The target surface in question is formed by a pair of helices and the strands and loops beside them, and it mixes hydrophobic side chains with charged and polar ones. It belongs to a Mov34/MPN/PAD-1 family protein from Gammaproteobacteria, and the binder is a helical miniprotein of 73 residues.

Target sequence: MPSSSINRFKRLGPQLWELGDGGYLFIEDTVLELIGRYRQHAYSAPEAGGFLAGFYKGLDLHVVNLTVPQSRDRRSRFRFNRLDPKHVHQVTEWYEQSAGEINCLGEWHTHPESSPTPSGIDINGWQLFNKSRCGQRAIFIIAGTENTWTGELQVSL

Starting binder: MTKEELKEAFKEALAAFKKWAESNGDDPELLKDFKKAMEDFKEVYKEYKGSGYDDEEVKRMANNGLLLLFMLR

In silico complex, binder last:
Amino acid sequence: MPSSSINRFKRLGPQLWELGDGGYLFIEDTVLELIGRYRQHAYSAPEAGGFLAGFYKGLDLHVVNLTVPQSRDRRSRFRFNRLDPKHVHQVTEWYEQSAGEINCLGEWHTHPESSPTPSGIDINGWQLFNKSRCGQRAIFIIAGTENTWTGELQVSL
Amino acid sequence: MTKEELKEAFKEALAAFKKWAESNGDDPELLKDFKKAMEDFKEVYKEYKGSGYDDEEVKRMANNGLLLLFMLR
Repeated sequence: MPSSSINRFKRLGPQLWELGDGGYLFIEDTVLELIGRYRQHAYSAPEAGGFLAGFYKGLDLHVVNLTVPQSRDRRSRFRFNRLDPKHVHQVTEWYEQSAGEINCLGEWHTHPESSPTPSGIDINGWQLFNKSRCGQRAIFIIAGTENTWTGELQVSL
Repeated sequence: MTKEELKEAFKEALAAFKKWAESNGDDPELLKDFKKAMEDFKEVYKEYKGSGYDDEEVKRMANNGLLLLFMLR
């Protein structure tokens, strides 16, 4: 049976990545700055995460906003469970306010290590996330203390 | 199924979700309403998808509908 593989995007600049199929990923600086505020620098800092939101534009993706941790989320140093309905509520508000142009593009979370790589838990969660997307591309961001991993699951076949 | 029928089913699922979310997920009758609206949307979407029609508005709508499904897992 085919299985998903991980495809890390090549970073071309502070806000720009190359997707594997000739498209580009552009992330607004405000999104990157806010993710940066949640990096787990303190020993006891809990993982953070949320949805990424923005535009599908041909082969390109443009992330313009994100959701952030909410009070009903489950957070610890090594775990972030996005449980609060406000994440979905916020994304659907952006969808409605933009006449359907802004969509969920994926999700982000933090890791406590300096140079993050996806864990088995991350990959399993992303596989479930992708099963529900009707073939719509999803991208994922992991922010470590020093570096950021950006990529996708690439379904074989 | 028509594109307009799909849009109406999605609108109802989203409205039911919003009511439930505004109750902080604590109202079982609102959850019941949300579950029902989602089952209706899934059925309409299944019939629409099976017709072979697939455009960008429908893809975006489905993407948001499937996010609602995560709240029911």

All structures and outcomes here are computed predictions, not measurements. Each round makes replacements in the parent sequence, meaning the best binder so far, and compares the variant with it.

Round 1. How are Lys59 to Gln and Arg60 to Glu predicted to affect complex formation?

Result: Complex formation is predicted to be disfavoured. The pair removes positive charge from the binder's third helix. Neither the start nor the variant has a reliable pose, so contacts cannot explain the loss.

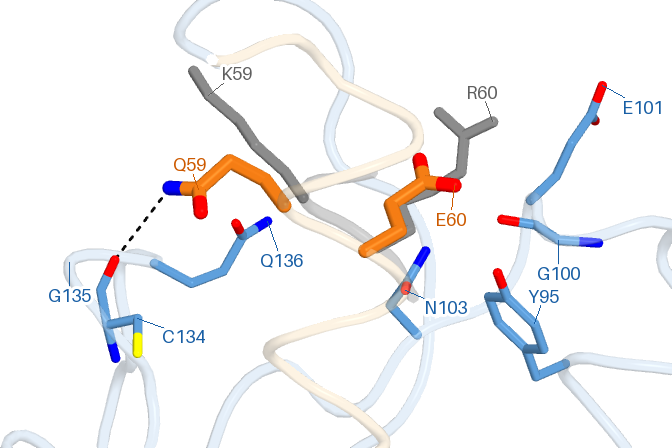
Lys59 to Gln and Arg60 to Glu with target Gly100, Glu101 and Asn103, showing old side chains in gray, new ones in orange and target residues in blue. Only one of the repeated predictions is pictured each time, with dashes for its possible hydrogen bonds; a bond that most other predictions lack is treated as absent in the text.

Round 2. Are Asn64 to Trp and Phe70 to Leu deleterious to binding?

Result: Yes, they are predicted to be deleterious. The third helix gains a bulky ring at one position and loses a ring at another, but the pose stays uncertain and neither replacement can be singled out.

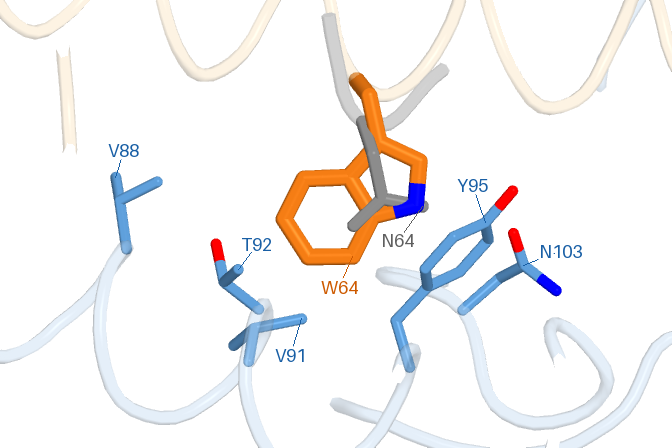
Asn64 to Trp with target Val91, Thr92 and Tyr95.

Round 3. Are Arg60 to Phe and Leu66 to Ile an improvement or a regression?

Result: A regression in predicted binding. An aromatic ring replaces a charge, and isoleucine suits a helix less well than leucine, though there are no dependable contacts to test either explanation.

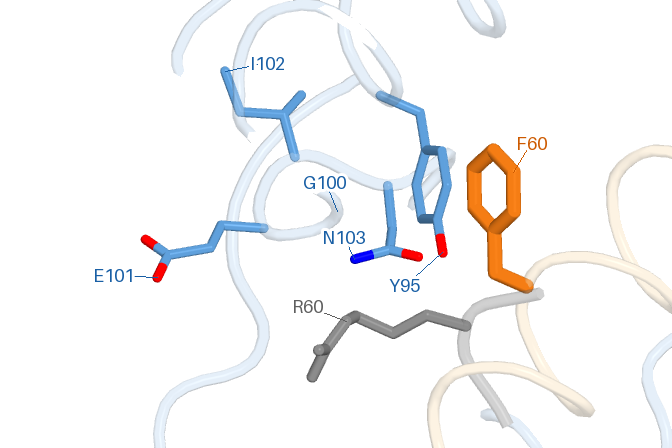
Arg60 to Phe with target Tyr95, Glu101 and Asn103.

Round 4. With Leu66 to Met and Leu67 to Phe, would the binder lose grip?

Result: No, its predicted grip stays about the same. Both positions remain hydrophobic, and the binder still has no settled placement.

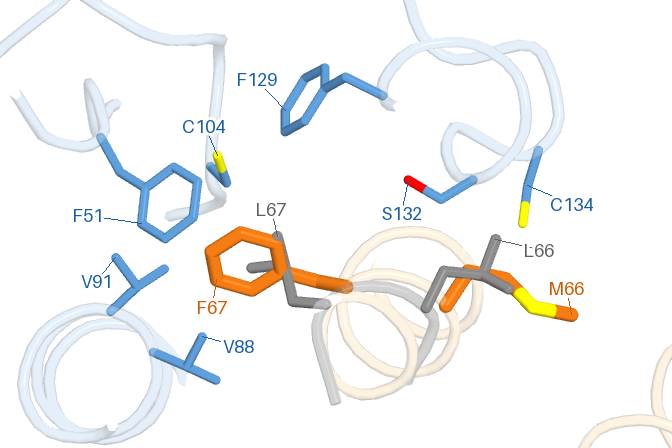
Leu66 to Met and Leu67 to Phe with target Phe51, Val88, Cys104 and Cys134.

Round 5. What does Arg60 to Lys do to complex formation?

Result: It is predicted to leave complex formation essentially unaffected. Lysine keeps a positive charge on a long side chain, which may be why, although the pose remains unresolved.

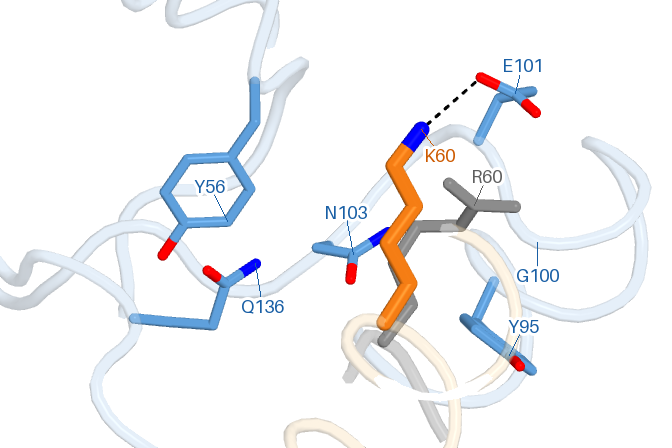
Arg60 to Lys with target Gly100, Glu101 and Asn103.

Round 6. Do Leu67 to Arg and Phe70 to Tyr harm binding?

Result: Yes, the prediction is that they do. Both add polarity to hydrophobic positions in the third helix. Burying a charge would be costly, but no trustworthy pose shows whether that happens.

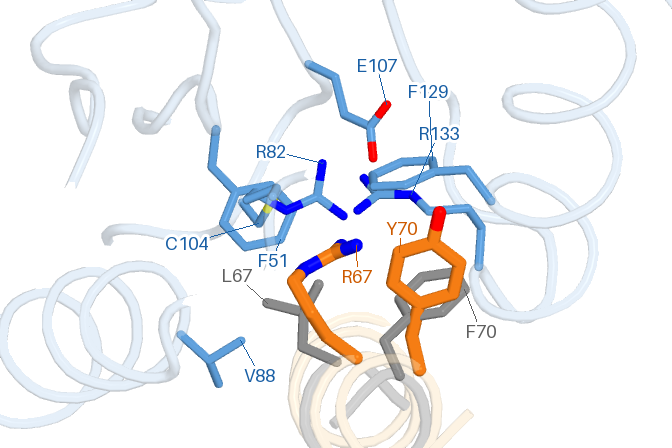
Leu67 to Arg and Phe70 to Tyr with target Phe51, Val88, Cys104 and Phe129.

Round 7. Do Lys18 to Asn and Arg60 to Trp improve on the parent sequence or fall behind it?

Result: They fall behind in predicted binding, again without a reliable pose. Each variant lacking a positive charge at binder position 60 has fared worse, which suggests the charge helps, though each carries a second replacement.

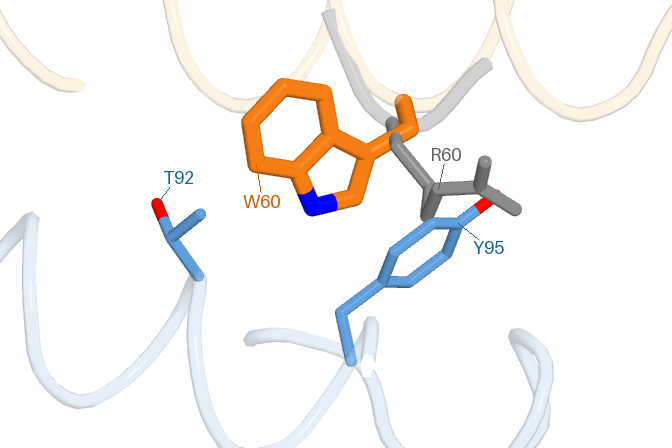
Arg60 to Trp with target Thr92 and Tyr95, the old binder laid onto the new pose.

Round 8. Would Asn24 to Gly and Asn63 to Leu loosen the binder's hold?

Result: No, its hold is predicted to tighten, and a credible pose emerges. In the binder's first loop, the Gly24 backbone hydrogen-bonds to target Arg72. In the third helix, Leu63 rests against target Arg133 and Gln136. Glycine may ease the turn while leucine covers the nonpolar stems of those side chains, but their contributions cannot be separated. This variant becomes the parent sequence.

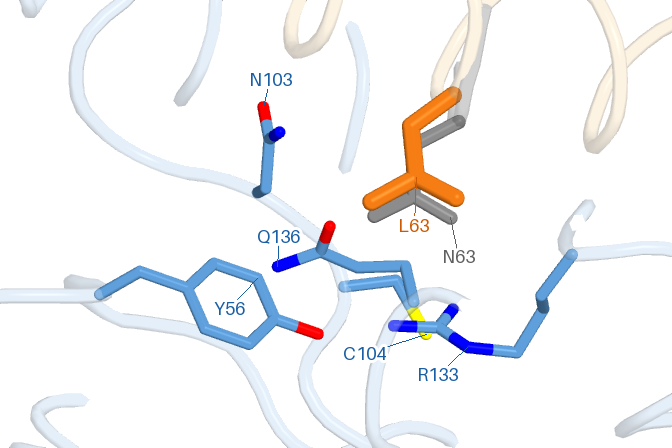
Asn63 to Leu with target Tyr56, Arg133 and Gln136.

Round 9. Predict the effect of Gly25 to Ala and Glu29 to Lys on complex formation.

Result: Complex formation is predicted to be strongly favoured. Gly25 only grazes target Arg72, whereas Ala25 hydrogen-bonds to it through the backbone and packs against target Pro85. Position 29, in the second helix, makes no lasting contact before or after.

Elsewhere, binder Glu22 gains a hydrogen bond to target His89, and binder Leu68 and Phe70 meet target Val88 and Leu128, respectively. Binder Lys18 leaves His89, and binder Asp26 loses its salt bridge with Arg72. Alanine may seat the loop better, but the charge reversal could also contribute. Both replacements are carried forward.

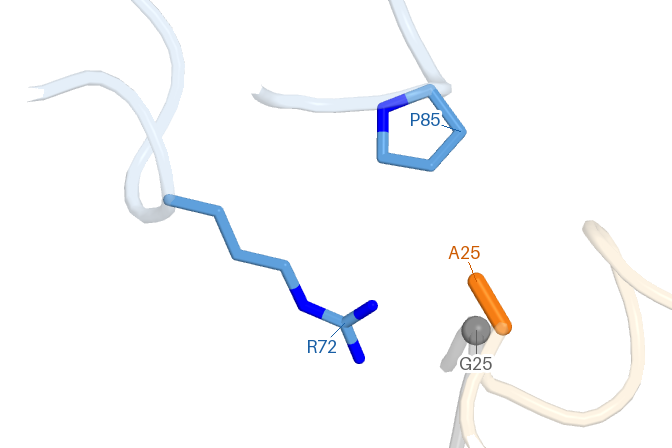
Gly25 to Ala with target Arg72 and Pro85.

Round 10. Is Asn64 to His deleterious to binding?

Result: No, it is predicted to be advantageous. Asn64 touches only target Tyr95, while His64 lies against Val91, Thr92 and Tyr95 and hydrogen-bonds to Thr92. Its compact, polar ring seems to suit this partly polar patch. The larger tryptophan of round 2 is no clean comparison, having come with another replacement in an earlier parent sequence.

Binder Phe17, Leu63 and Leu67 gain packing on target Thr92, Tyr56 and Cys104, respectively. Binder Glu22 is no longer close to the like-charged target Glu93, though the Leu68 and Phe70 contacts gained in round 9 lapse. His64 joins the parent sequence.

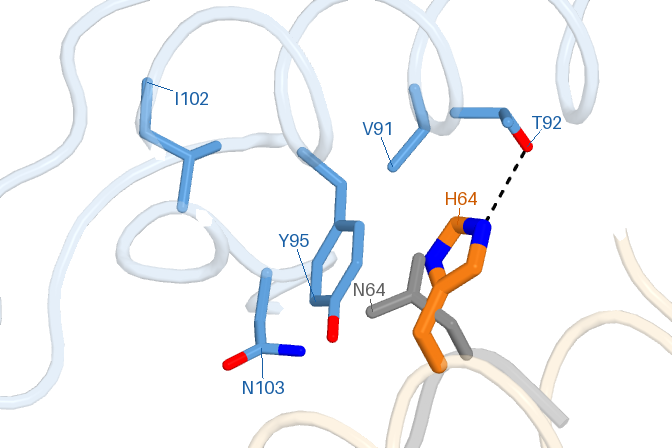
Asn64 to His with target Val91, Thr92 and Tyr95.

Round 11. Is Glu57 to Phe a step forward or back?

Result: Neither; predicted binding is on par, and the parent sequence stands. Glu57, early in the third helix, has no stable contact, and phenylalanine merely brushes target Ala99. Other changes may cancel out: binder Tyr45 reaches target Cys134, but binder Glu22 loses target His89.

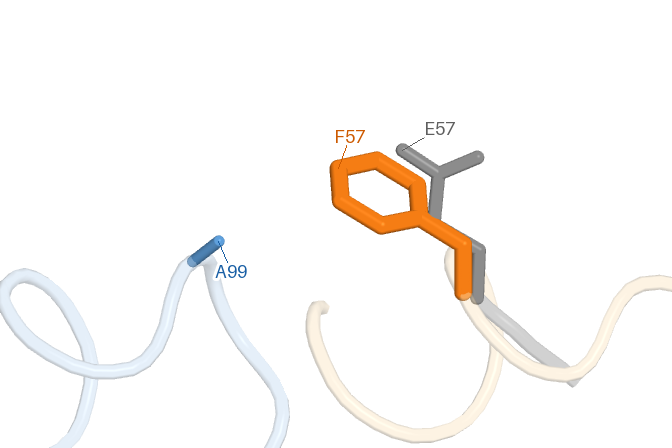
Glu57 to Phe with target Ala99.

Round 12. Would Lys7 to Ile and Leu14 to Met weaken the grip?

Result: No, the modelled grip holds steady. In the first helix, position 7 has no consistent target contact either way. Met14 keeps leucine's packing on target Thr92 and Glu96 and adds Tyr95, apparently doing much the same job.

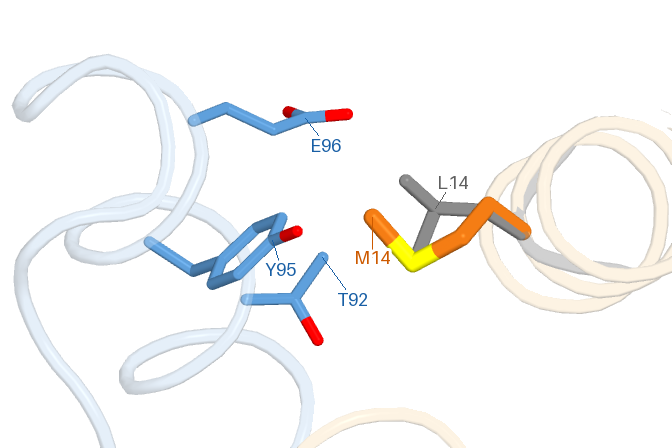
Leu14 to Met with target Thr92, Tyr95 and Glu96.

Round 13. How does complex formation respond to Leu66 to Asn and Arg73 to Gln?

Result: It is predicted to be about unchanged. Leu66 packs against target Arg133 and Cys134, whereas Asn66 hydrogen-bonds to the backbone of target Ser132, so hydrophobic packing here appears dispensable. Neither residue at position 73, the binder's end, engages the target steadily.

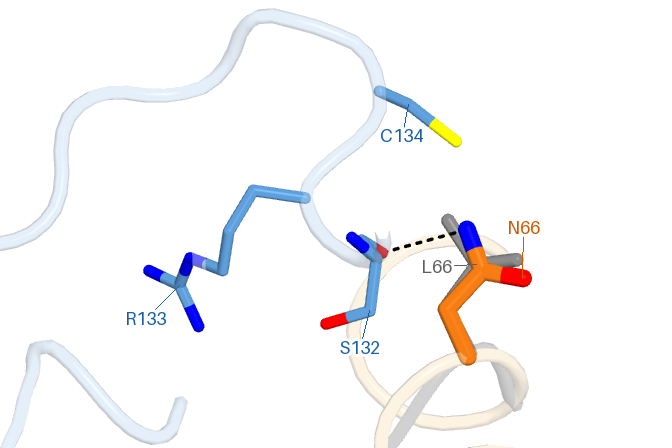
Leu66 to Asn with target Ser132, Arg133 and Cys134.

Round 14. Is Ala21 to Val detrimental to binding?

Result: No, it is predicted to be neutral. Valine keeps alanine's contact with target His89 and adds Pro85, but binder Ala25 loses Pro85 and binder Phe17 loses target Thr92. The extra bulk seems simply to redistribute the packing.

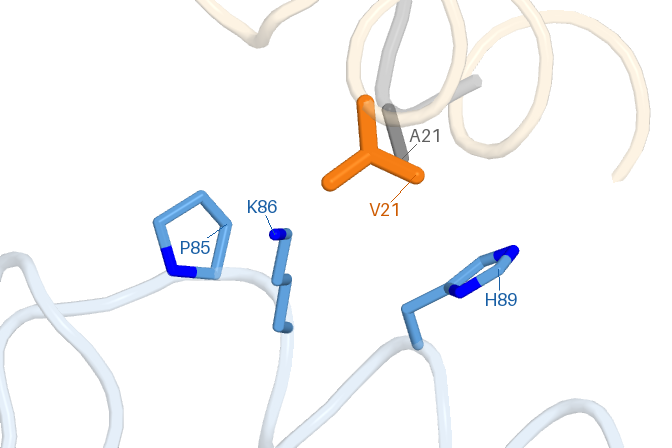
Ala21 to Val with target Pro85 and His89.

Round 15. Are Phe70 to Leu and Met71 to Glu a gain or a setback?

Result: Neither, in predicted binding. Phe70 sits against target Phe129 and Ser132, while leucine only skims these, Phe51 and Arg82. Glu71 retains methionine's packing on target Pro85 and Val88, perhaps through its nonpolar stem. Binder Ala25 loses its hydrogen bond to target Arg72, and the contacts do not explain why these changes cost so little.

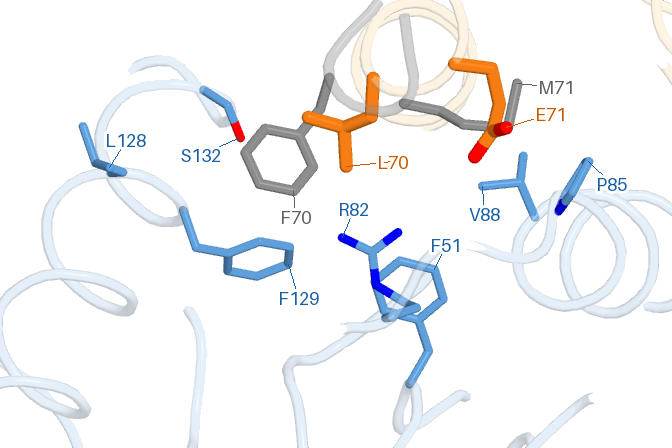
Phe70 to Leu and Met71 to Glu with target Pro85, Val88, Phe129 and Ser132.

Round 16. With Leu66 to Ala and Phe70 to Tyr, would the grip slip?

Result: No, the computed grip is much the same. Ala66 gives up target Arg133 and Cys134 and just reaches Ser132. Tyr70 keeps target Phe129 and Ser132 and adds Leu128, possibly compensating. Its tolerance here hints that Arg67 was the problem in round 6, although the parent sequence differs.

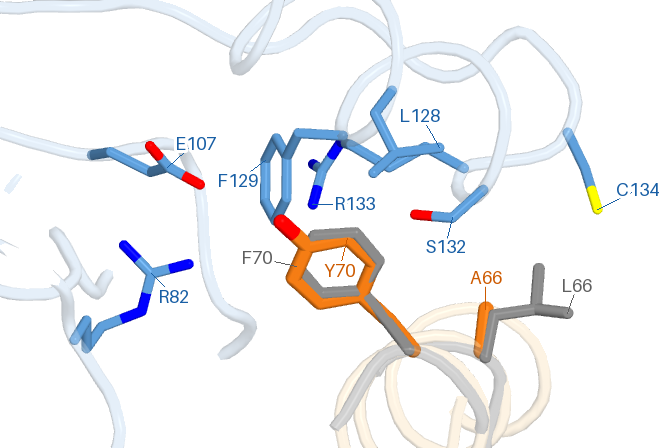
Leu66 to Ala and Phe70 to Tyr with target Leu128, Phe129, Ser132 and Cys134.

Round 17. What do Phe17 to Asn and Trp20 to Val mean for complex formation?

Result: It is predicted to be strongly disfavoured. Phe17 covers target Val88, His89 and Thr92, but asparagine scarcely reaches Thr92. Trp20 lies on target Pro85, and valine keeps no steady contact. Binder Leu14 also loses Thr92, and binder Lys18 loses its salt bridge with target Glu96. The large rings probably anchor the first helix, though the damage cannot be divided between them.

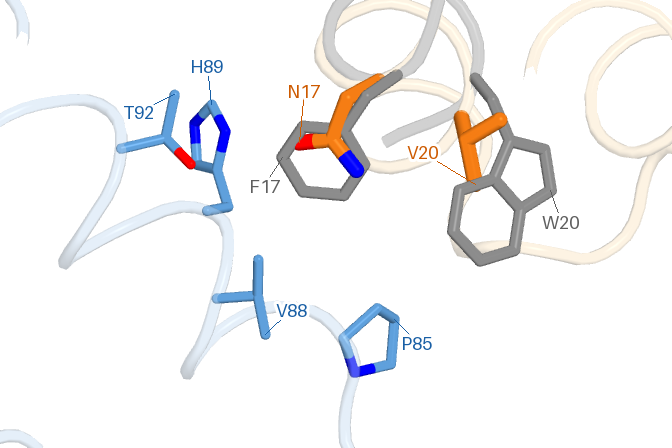
Phe17 to Asn and Trp20 to Val with target Pro85, Val88, His89 and Thr92.

Round 18. Are Lys18 to Tyr and Arg73 to Gln deleterious to binding?

Result: No, they are predicted to be neutral. Tyr18 trades lysine's salt bridge with target Glu96 for a hydrogen bond and adds packing on target His89 and Thr92. Possibly offsetting this, binder Ala21 loses His89 and binder Ala25 loses its bond to target Arg72. Position 73 again stays uninvolved.

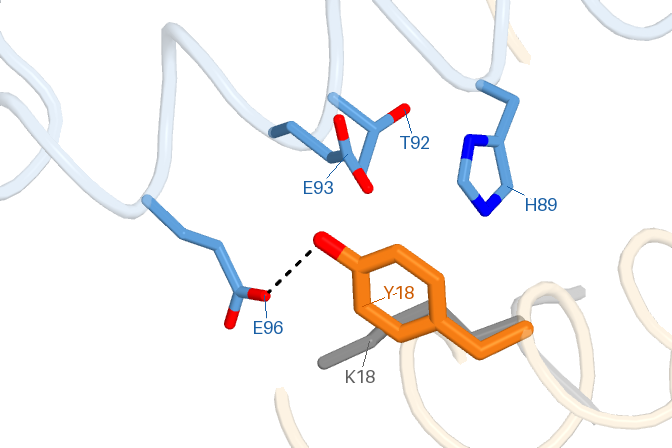
Lys18 to Tyr with target His89, Thr92 and Glu96.

The best design overall comes from round 10 and carries Asn24 to Gly, Gly25 to Ala, Glu29 to Lys, Asn63 to Leu and Asn64 to His. Its predicted binding is far better than the start's, and its interface is modelled with confidence.

Final binder: MTKEELKEAFKEALAAFKKWAESGADDPKLLKDFKKAMEDFKEVYKEYKGSGYDDEEVKRMALHGLLLLFMLR

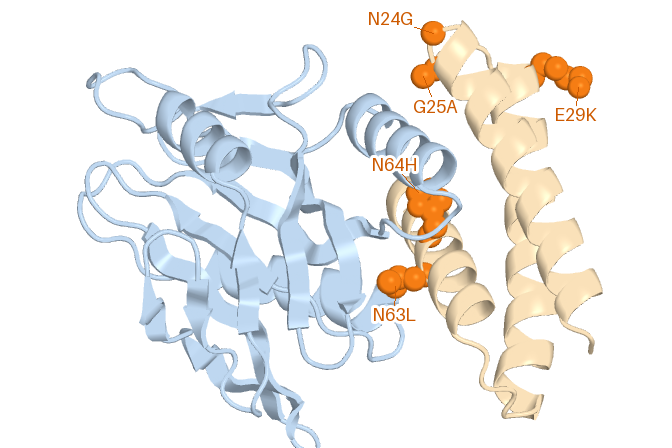
The whole final complex, with the target pale blue, the binder pale orange and side chains that differ from the start as orange spheres.

For this target, the predictions favour broad coverage of the helix running from Pro85 to Glu96. That means large rings at binder positions 17 and 20, hydrophobic support at 10 and 14, and a compact hydrogen-bonding ring at 64 beside target Thr92. Lysine or tyrosine at binder position 18 can pair with target Glu96, and glycine and alanine at 24 and 25 offer their backbone to target Arg72.

The preferred third helix has leucine at 63 against target Tyr56, Asn103, Arg133 and Gln136, and a hydrophobic residue at 67 among target Phe51, Val88, Val91 and Cys104. A positive charge at binder position 60 also appears useful, since Arg60 forms a salt bridge with target Glu101. Binder positions 7, 21, 57, 66, 70, 71 and 73 accept the alternatives tried in the best design, without predicted gain. The predictions argue most strongly against shrinking both rings at 17 and 20, and more tentatively against removing the charge at 60 or introducing one at 67.